Biochemist: The target is a late competence development ComFB family protein from Eubacteriales, possibly a single domain of it: MNGEDANSYVIKNVVEELVAFHLDDCIAAAGTCGCPRCRADITAYTLNHFPPRYVVTEMGDILVRANMMTPQSGADIIAEVMQAIKVVSQSPHHKSESPVG

The starting antibody Fv, with heavy (HC) and light (LC) chains each numbered sequentially: VH: EVQLQESGPSLVKPSQTLSLTCSVTGDSIELGLWSWIRKFPGNKLEYMGYIFLEPYTFYHPSLKSRISITRDTSKNQYYLQLNSVTTEDTATYYCARGAGRYWGQGTSVTVSS VL: DIVLTQSPATLSVTPGDSVSLSCRASQSVGSSLHWYQQKSHESPRLLIKYATTLMSGIPSRFSGSGSGTDFTLSINSVETEDFGMYFCQQRHKAPTTFGGGTKLEIK

Modelled complex:
């Protein structure tokens, strides 16, 4: 019996990692709020408006991360994150400043 | 590990153009946000601008008529040009990753006759 | 532009004291407020991003708090290596701006 790897495998949406990788630059470029709520809203909007790319990987496999950094994938993600920022920044949901009026 | 190093003249005459180079190692500059920041005598910091993926570029409004930030991805370098300098442009100039994640050592520039 | 006012301008303390440095924004910056340390003859070093997130390699005696317009950098039990300048920076609205700094010096 030739070995089958019995290590745990996970399903991962590579787009989530690409968004996380570029998010700080995009927030800085837009000059918008980067609090945890705004970051979550921007990420969620992006993921709902960008096709997912699911892969199966071993937990902690860094080779998948290397592929996330292609120039074309990076540029496409940046454009979508910037659009998400535009939408989220118009009606932010962060806790510290609930609108009353 | 990202490292940034400024280079260029330490003395520039009034009305000339200040040109600085930032050499980057440890990461590609192609998709990142890269900044220029200066510190005046008296410890006042001014964020001059950044270059990012087009169309996302920013210049401080007070500098917009005379600043240019450009890059050469093949050399992994980005550049500051500041035209028509005056003695008020005397400062230590820093290049920086993002809006301040990593900073270069800084280069002191004096504008004097 | 969003103006950041840091107070006090100078804070003289003895090693072992606990201190708080204030940064006040002229309008809300949410949590997009970042703290830097600059020692003499060194480049600024990012200590805290987004008001409260301590950067890797920064001692746990540093902490940040606040949101909106009022922010605090706290140093629990100041050490001799902590003396220097401290700047806040907002990245909420272009142009990104810095506070005028607080000098932390030995009493």
């Amino acid at each position: 019996m030739n070995g089958e790897d019995a290590n745990s495998y996970v399903i991962k949406n590579v787009v989530e990692e690409l968004v996380a990788f570029h998010l700080d630059d995009c927030i800085a470029a837009a000059g918008t709020c980067g609090c945890p709520r705004c970051r979550a809203d921007i990420t969620a909007y992006t993921l709902n408006h960008f096709p997912p790319r699911y892969v199966v990987t071993e937990m902690g496999d860094i080779l998948v991360r290397a592929n996330m950094m292609t120039p074309q994938s990076g540029a496409d993600i940046i454009a979508e994150v910037m659009q998400a920022i535009k939408v989220v920044s118009q009606s932010p949901h962060h806790k510290s400043e609930s609108p009353v009026g | 590990e990202v490292q940034l190093q400024e280079s260029g003249p330490s003395l520039v005459k009034p009305s000339q153009t200040l040109s600085l180079t930032c050499s980057v190692t440890g990461d590609s500059i192609e998709l990142g946000l890269w900044s220029w920041i200066r510190k005046f005598p008296g410890n006042k910091l001014e964020y001059m601008g950044y270059i990012f993926l087009e169309p996302y570029t920013f210049y401080h409004p007070s500098l917009k008529s005379r600043i240019s930030i450009t890059r050469d991805t093949s050399k992994n370098q980005y550049y500051l040009q500041l035209n028509s300098v005056t003695t008020e442009d005397t400062a230590t100039y820093y290049c920086a990753r993002g809006a301040g994640r990593y900073w270069g050592q800084g280069t002191s520039v004096t504008v004097s006759s | 532009d969003i103006v950041l006012t840091q107070s006090p301008a100078t804070l003289s303390v003895t090693p072992g004291d606990s201190v708080s440095l204030s940064c006040r924004a002229s309008q809300s910056v949410g949590s997009s407020l970042h703290w830097y340390q600059q020692k003499s003859h060194e480049s600024p070093r990012l200590l805290i991003k987004y008001a409260t997130t301590l950067m890797s390699g920064i001692p746990s005696r540093f902490s940040g708090s606040g949101s909106g317009t009022d922010f605090t950098l706290s140093i629990n039990s100041v050490e001799t290596e902590d003396f220097g300048m401290y700047f806040c920076q907002q990245r909420h609205k272009a142009p990104t701006t810095f506070g005028g700094g607080t000098k932390l010096e030995i009493k």

Structural biologist: Every structure and binding change here is a computed prediction rather than a measurement.

Biochemist: The first variant is HC E30→Y/R97→H. E30 rests against target P71, and R97 forms a salt bridge with target D25. Does this damage the interface?

Structural biologist: Yes, predicted binding suffers badly, and no reliable complex emerges. Histidine is shorter and mostly neutral, so losing the salt bridge is a plausible cause, though the tyrosine may contribute.

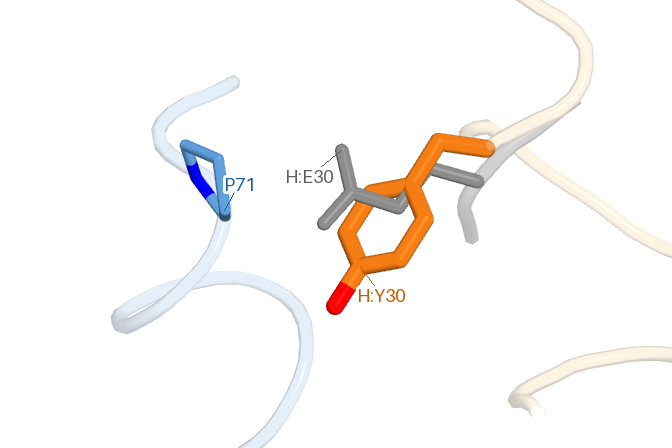
HC E30→Y near target P71, overlaid on the reference pose, with the old side chain gray, the new one orange and target residues blue. Here and below, any dashes link polar atoms that lie close in one sampled model; the text counts only contacts that most of the models share.

Biochemist: HC L33 lies against target D25, A28 and A29, its backbone hydrogen-bonding to D25, while LC Y50 meets target G34. Does HC L33→Y/LC Y50→L weaken the hold?

Structural biologist: Yes, the predicted hold is greatly reduced, with no dependable placement. Tyrosine may be too bulky against that helix, while leucine gives up the ring beside G34.

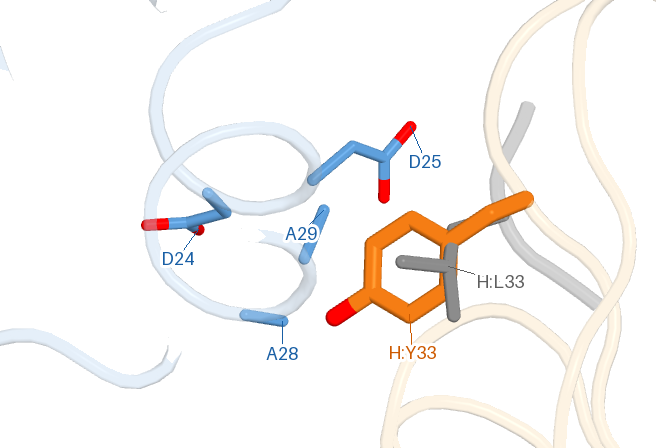
HC L33→Y on the reference pose, with target D24, D25, A28 and A29.

Biochemist: HC L53 contacts target A75 and I78. After HC L53→K/R97→N/LC Y50→G, which also replaces the partners of target D25 and G34, how well does it bind?

Structural biologist: Probably far less well, and its position is uncertain. Putting a charge on a nonpolar patch, removing a salt bridge and deleting a ring could each be costly.

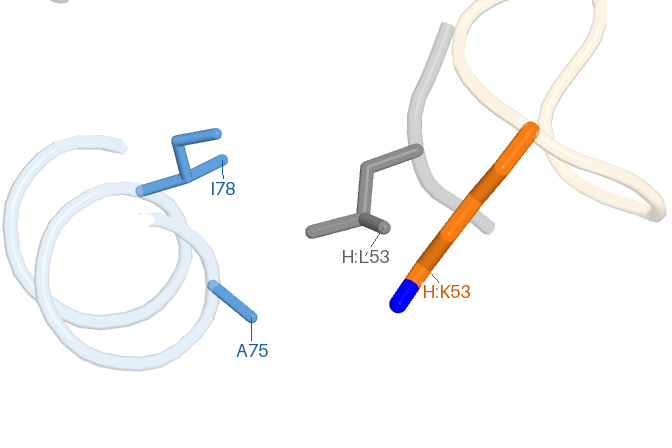
HC L53→K on the reference pose, with target A75 and I78.

Biochemist: HC F52 covers target D25, C26, A29 and I78, and LC H92 grazes target G31 and T32. Is HC F52→R/LC H92→M better, worse or a tie?

Structural biologist: Much worse in the prediction, with no convincing arrangement. Despite the nearby D25, that patch is largely hydrophobic and may bury arginine poorly.

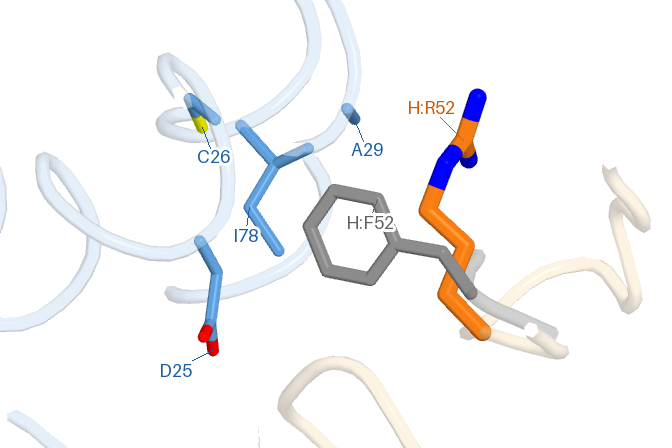
HC F52→R on the reference pose, with target D25, C26, A29 and I78.

Biochemist: HC Y56 leans on target M82, LC S31 brushes target C33, G34 and C35, and LC Y50 meets G34. Does HC Y56→L/LC S31→R/Y50→G harm the interface?

Structural biologist: Yes, binding is expected to suffer severely, and the complex is unresolved. Both rings go, and arginine may crowd the target's cysteine-rich loop, but these effects can't be separated.

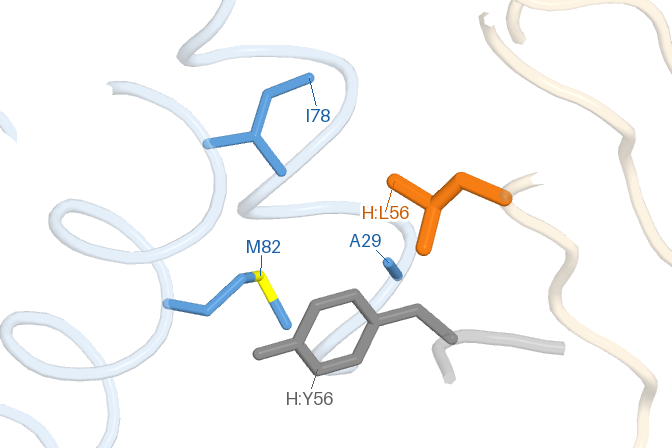
HC Y56→L on the reference pose, with target A29, I78 and M82.

Biochemist: Next is HC G98→D/LC S28→D/R91→D. G98 skims target D25, S28 hydrogen-bonds to target E97, and R91 skims target G31 and T32. Does the grip loosen?

Structural biologist: Yes, the modelled grip is far weaker, with no trustworthy pose. Repulsion is a reasonable inference, since aspartates arrive beside the acidic D25 and E97.

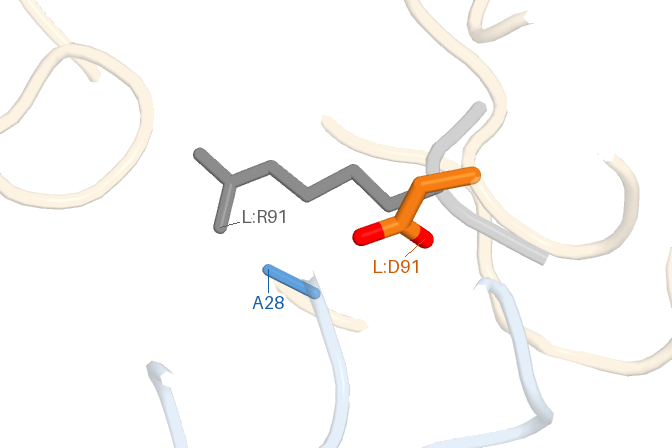
LC R91→D on the reference pose, with target A28.

Biochemist: How does it bind after HC F52→M/LC H92→N, replacing the ring over target D25, C26, A29 and I78 and the histidine near target G31 and T32?

Structural biologist: Probably less well. M52 keeps only A29, and N92 makes just glancing contact with G31, T32 and C33 of the target. Coverage seems to be lost with nothing substantial gained elsewhere.

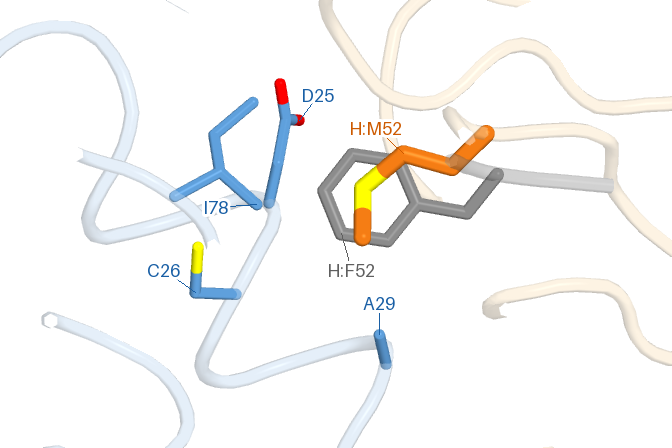
HC F52→M with target D25, C26, A29 and I78.

Biochemist: HC L31 touches target H22, P71 and G74, and HC L53 touches target A75 and I78. How would you tag HC L31→N/L53→I: better, worse or tie?

Structural biologist: Better, as predicted, so this becomes the reference. N31 hydrogen-bonds to the backbone of P71 and reaches I78, I53 keeps the leucine's partners, and LC Y50 picks up target I27. The amide may anchor the loop while isoleucine preserves the hydrophobic fit, though neither is tested alone.

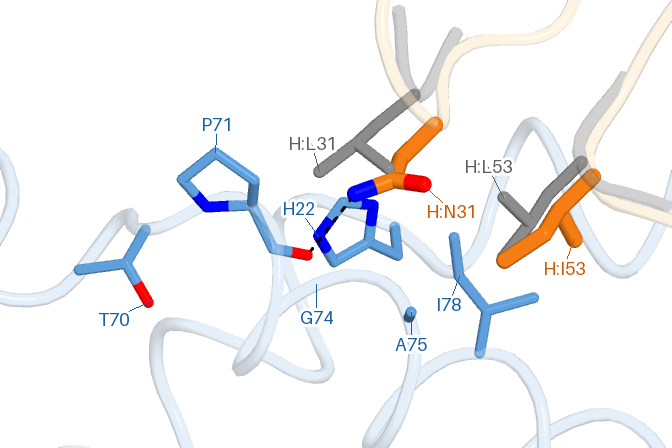
HC L31→N/L53→I with target H22, T70, P71, G74, A75 and I78.

Biochemist: HC Y50 sits against target A29 and hydrogen-bonds to its backbone, and HC L33 lies along target D25, A28 and A29. Does HC L33→F/Y50→D hurt the interface?

Structural biologist: Yes, predicted binding drops steeply, leaving no firm placement. Aspartate cannot donate tyrosine's hydrogen bond, and phenylalanine may crowd the helix.

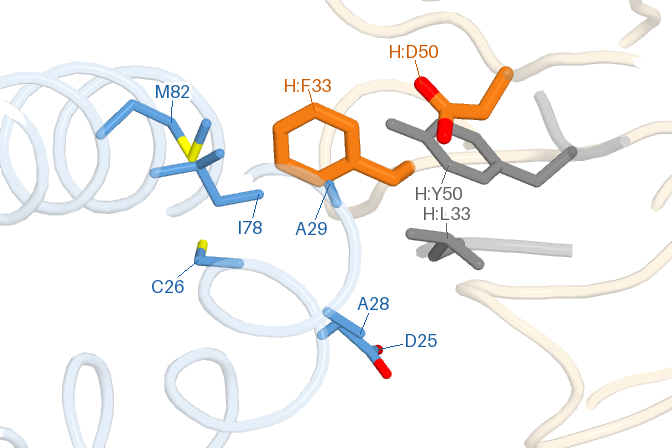
HC L33→F/Y50→D with target D25, C26, A28, A29, I78 and M82.

Biochemist: HC G32 only grazes target D25, and LC G30 has no lasting target contact. Does HC G32→R/LC G30→H reduce the hold?

Structural biologist: No, the predicted hold becomes firmer, and both replacements join the reference. R32 lies against target F21, while H30 contacts target C33 and E97, hydrogen-bonding to the latter. LC Y50 loses target I27, but the new side chains apparently more than compensate by reaching surface the glycines leave unused.

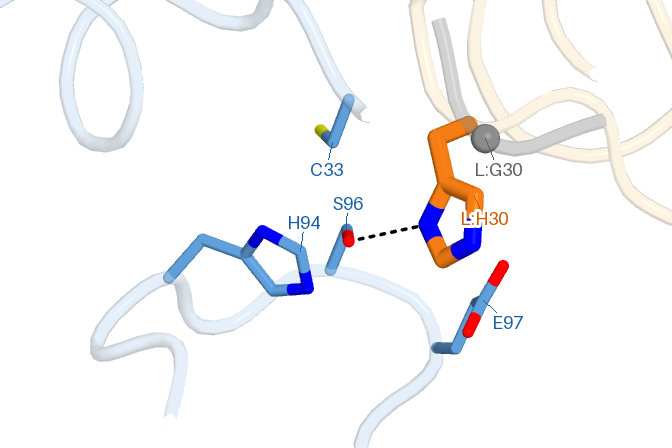
LC G30→H with target C33, H94, S96 and E97.

Biochemist: HC L33 now contacts target D25 and A29, and HC F52 still spans target D25, C26, A29 and I78. What is binding like after HC L33→D/F52→L?

Structural biologist: Probably far poorer, and the pose is undetermined. Aspartate beside D25 could be repelled, and the leucine's own effect can't be read from this pair.

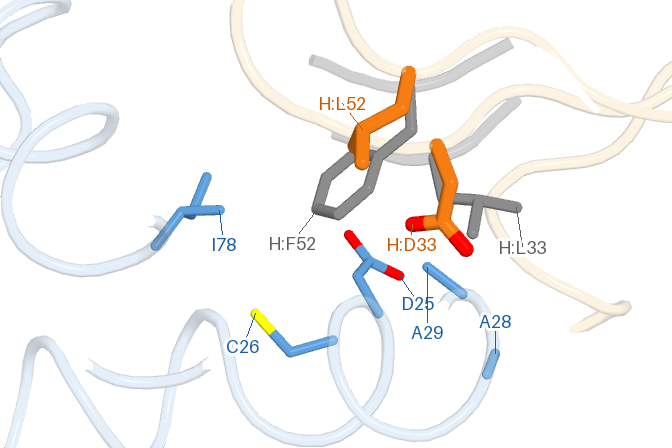
HC L33→D/F52→L on the reference pose, with target D25, C26, A28, A29 and I78.

Biochemist: HC L33→K/F52→I/LC S31→V changes those same HC residues, plus a serine now touching target C35 and hydrogen-bonding to its backbone. Better, worse or tie?

Structural biologist: Predicted to be far worse, without a credible complex. Valine lacks serine's hydroxyl, and lysine might pair with D25 yet fit poorly where leucine sits. Isoleucine's share is unclear.

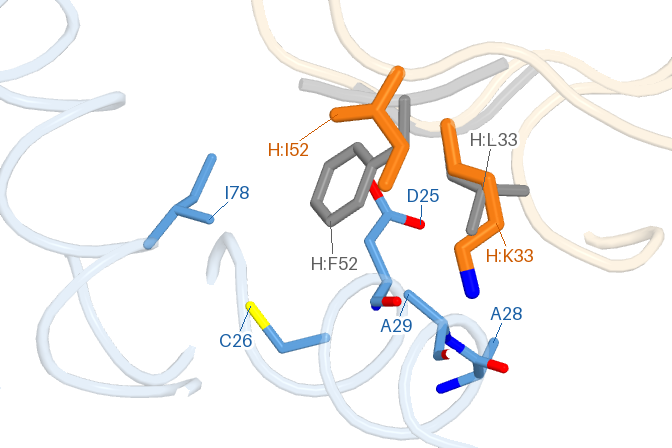
HC L33→K/F52→I on the reference pose, with target D25, C26, A28, A29 and I78.

Biochemist: LC A94 and T96 make no consistent target contact, unlike HC F52 on its patch around target A29 and I78. Does HC F52→L/LC A94→L/T96→L damage the interface?

Structural biologist: No, it likely benefits binding, and it is the new reference. L52 keeps only I78, but L94 meets target A30, L96 brushes target A28, and LC H92 gains a backbone-to-backbone hydrogen bond with target T32. Closer LC contact may outweigh the lost ring. Since L52 is tolerated here, HC L33→D looks the likelier culprit in their earlier pairing.

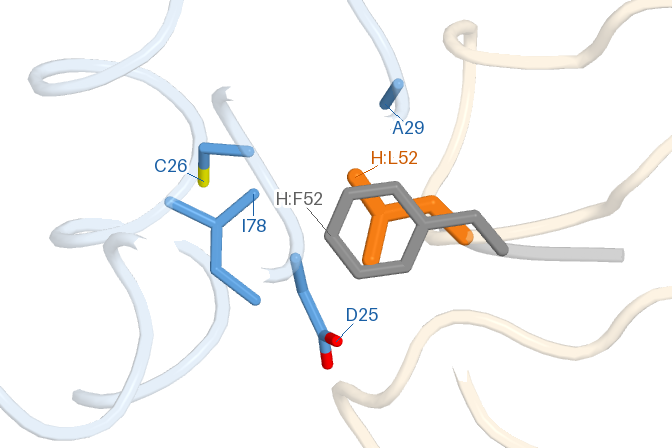
HC F52→L with target D25, C26, A29 and I78.

Biochemist: HC L33 still touches target D25 and bonds to it through its backbone, and HC G98 skims that same residue. Does HC L33→K/G98→A slacken the hold?

Structural biologist: Yes, the computed hold falls sharply, with no settled pose. A positive charge near D25 apparently isn't enough. Space may be too tight for lysine, or even for alanine's methyl group.

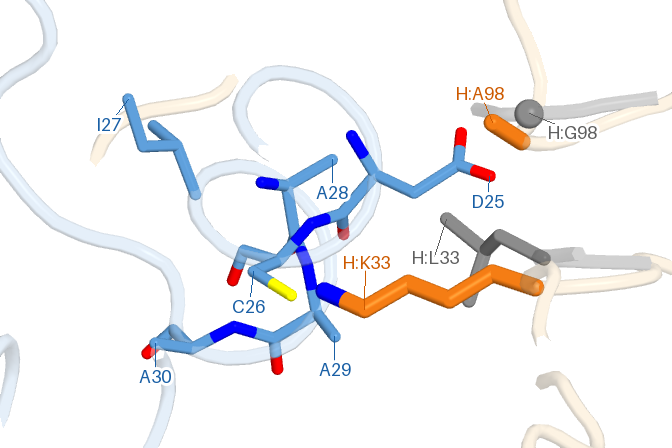
HC L33→K/G98→A on the reference pose, with target D25, C26, I27, A28, A29 and A30.

Biochemist: LC Y50 now contacts target G34 and R39, hydrogen-bonding to R39, while LC L94 meets target A30 and L96 grazes target A28. How well does LC Y50→D/L94→I/L96→E bind?

Structural biologist: Probably less well than the reference. D50 forms a salt bridge with R39 but loses G34, I94 merely brushes target A29, A30 and G31, and E96 stays marginal at A28. The ion pair seemingly doesn't repay the looser packing.

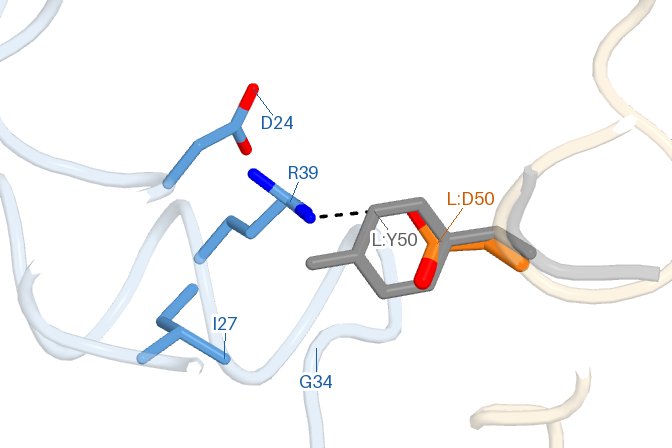
LC Y50→D with target D24, I27, G34 and R39.

Biochemist: HC R32 lies against target F21, HC L33 against target D25, and LC H30 against target C33, H94 and E97. Which tag fits HC R32→G/L33→Y/LC H30→R?

Structural biologist: Worse by a wide predicted margin, with no reliable placement. Glycine cannot reach F21, tyrosine may again crowd the helix, and arginine may not fit histidine's niche despite the nearby E97.

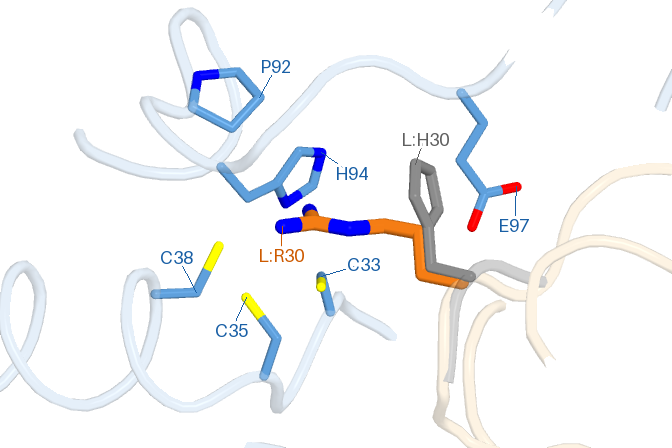
LC H30→R on the reference pose, with target C33, C35, C38, P92, H94 and E97.

Biochemist: HC N31 bonds to the backbone of target P71 and touches G74, A75 and I78 beyond it. HC L33 meets target D25, and LC S31 grazes target C35. Does HC N31→D/L33→S/LC S31→Y impair the interface?

Structural biologist: Yes, predicted binding suffers heavily, and the pose is uncertain. Aspartate lacks asparagine's hydrogen-bond donor, serine gives up leucine's nonpolar bulk, and tyrosine may crowd the cysteine-rich loop.

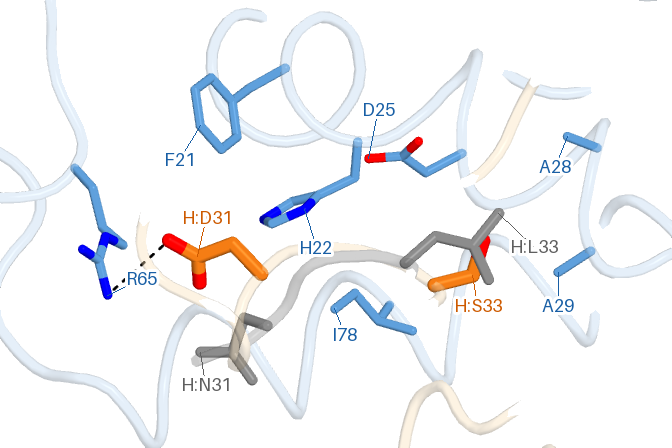
HC N31→D/L33→S with target F21, H22, D25, A28, A29, R65 and I78.

Biochemist: Which design comes out best overall?

Structural biologist: The one carrying HC L31→N/G32→R/F52→L/L53→I and LC G30→H/A94→L/T96→L. It is predicted to bind far better than the start, with moderate confidence in its interface.

Its sequence is: VH: EVQLQESGPSLVKPSQTLSLTCSVTGDSIENRLWSWIRKFPGNKLEYMGYILIEPYTFYHPSLKSRISITRDTSKNQYYLQLNSVTTEDTATYYCARGAGRYWGQGTSVTVSS VL: DIVLTQSPATLSVTPGDSVSLSCRASQSVHSSLHWYQQKSHESPRLLIKYATTLMSGIPSRFSGSGSGTDFTLSINSVETEDFGMYFCQQRHKLPLTFGGGTKLEIK

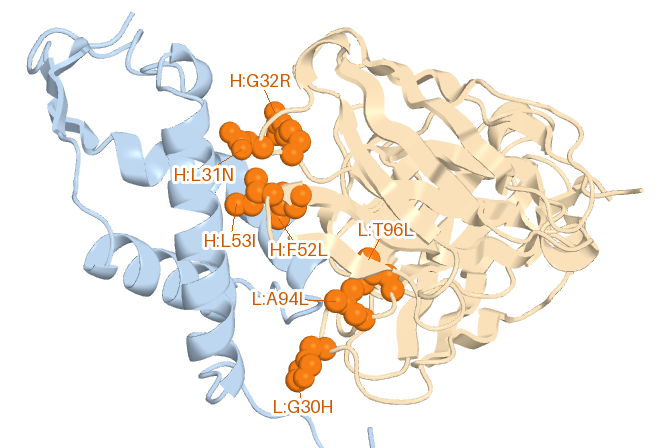
The final complex, with the target pale blue, the binder pale orange and the side chains that differ from the start as orange spheres.

Biochemist: What does this target want from a binder?

Structural biologist: The predictions favor nonpolar contact along its helices: HC L52 and I53 at target I78, HC Y56 at target M82, and LC L94 at target A30. HC L33 beside target D25 looks especially worth keeping. Every variant replacing it fares far worse, although each carries other replacements too.

They also favor well-placed polar groups: HC N31 and Y50 bonding to the target backbone at P71 and A29, LC Y50 at target R39, LC K49 at target D24, and LC S28 at target E97. At the edges, HC R32 and LC H30 add contact with target F21 and C33 respectively.

They disfavor charges on the hydrophobic patch, acids near target D25 or E97, replacing HC R97 or LC Y50, and enlarging HC G98 or LC S31. Since replacements always come in groups, each of these preferences remains an inference.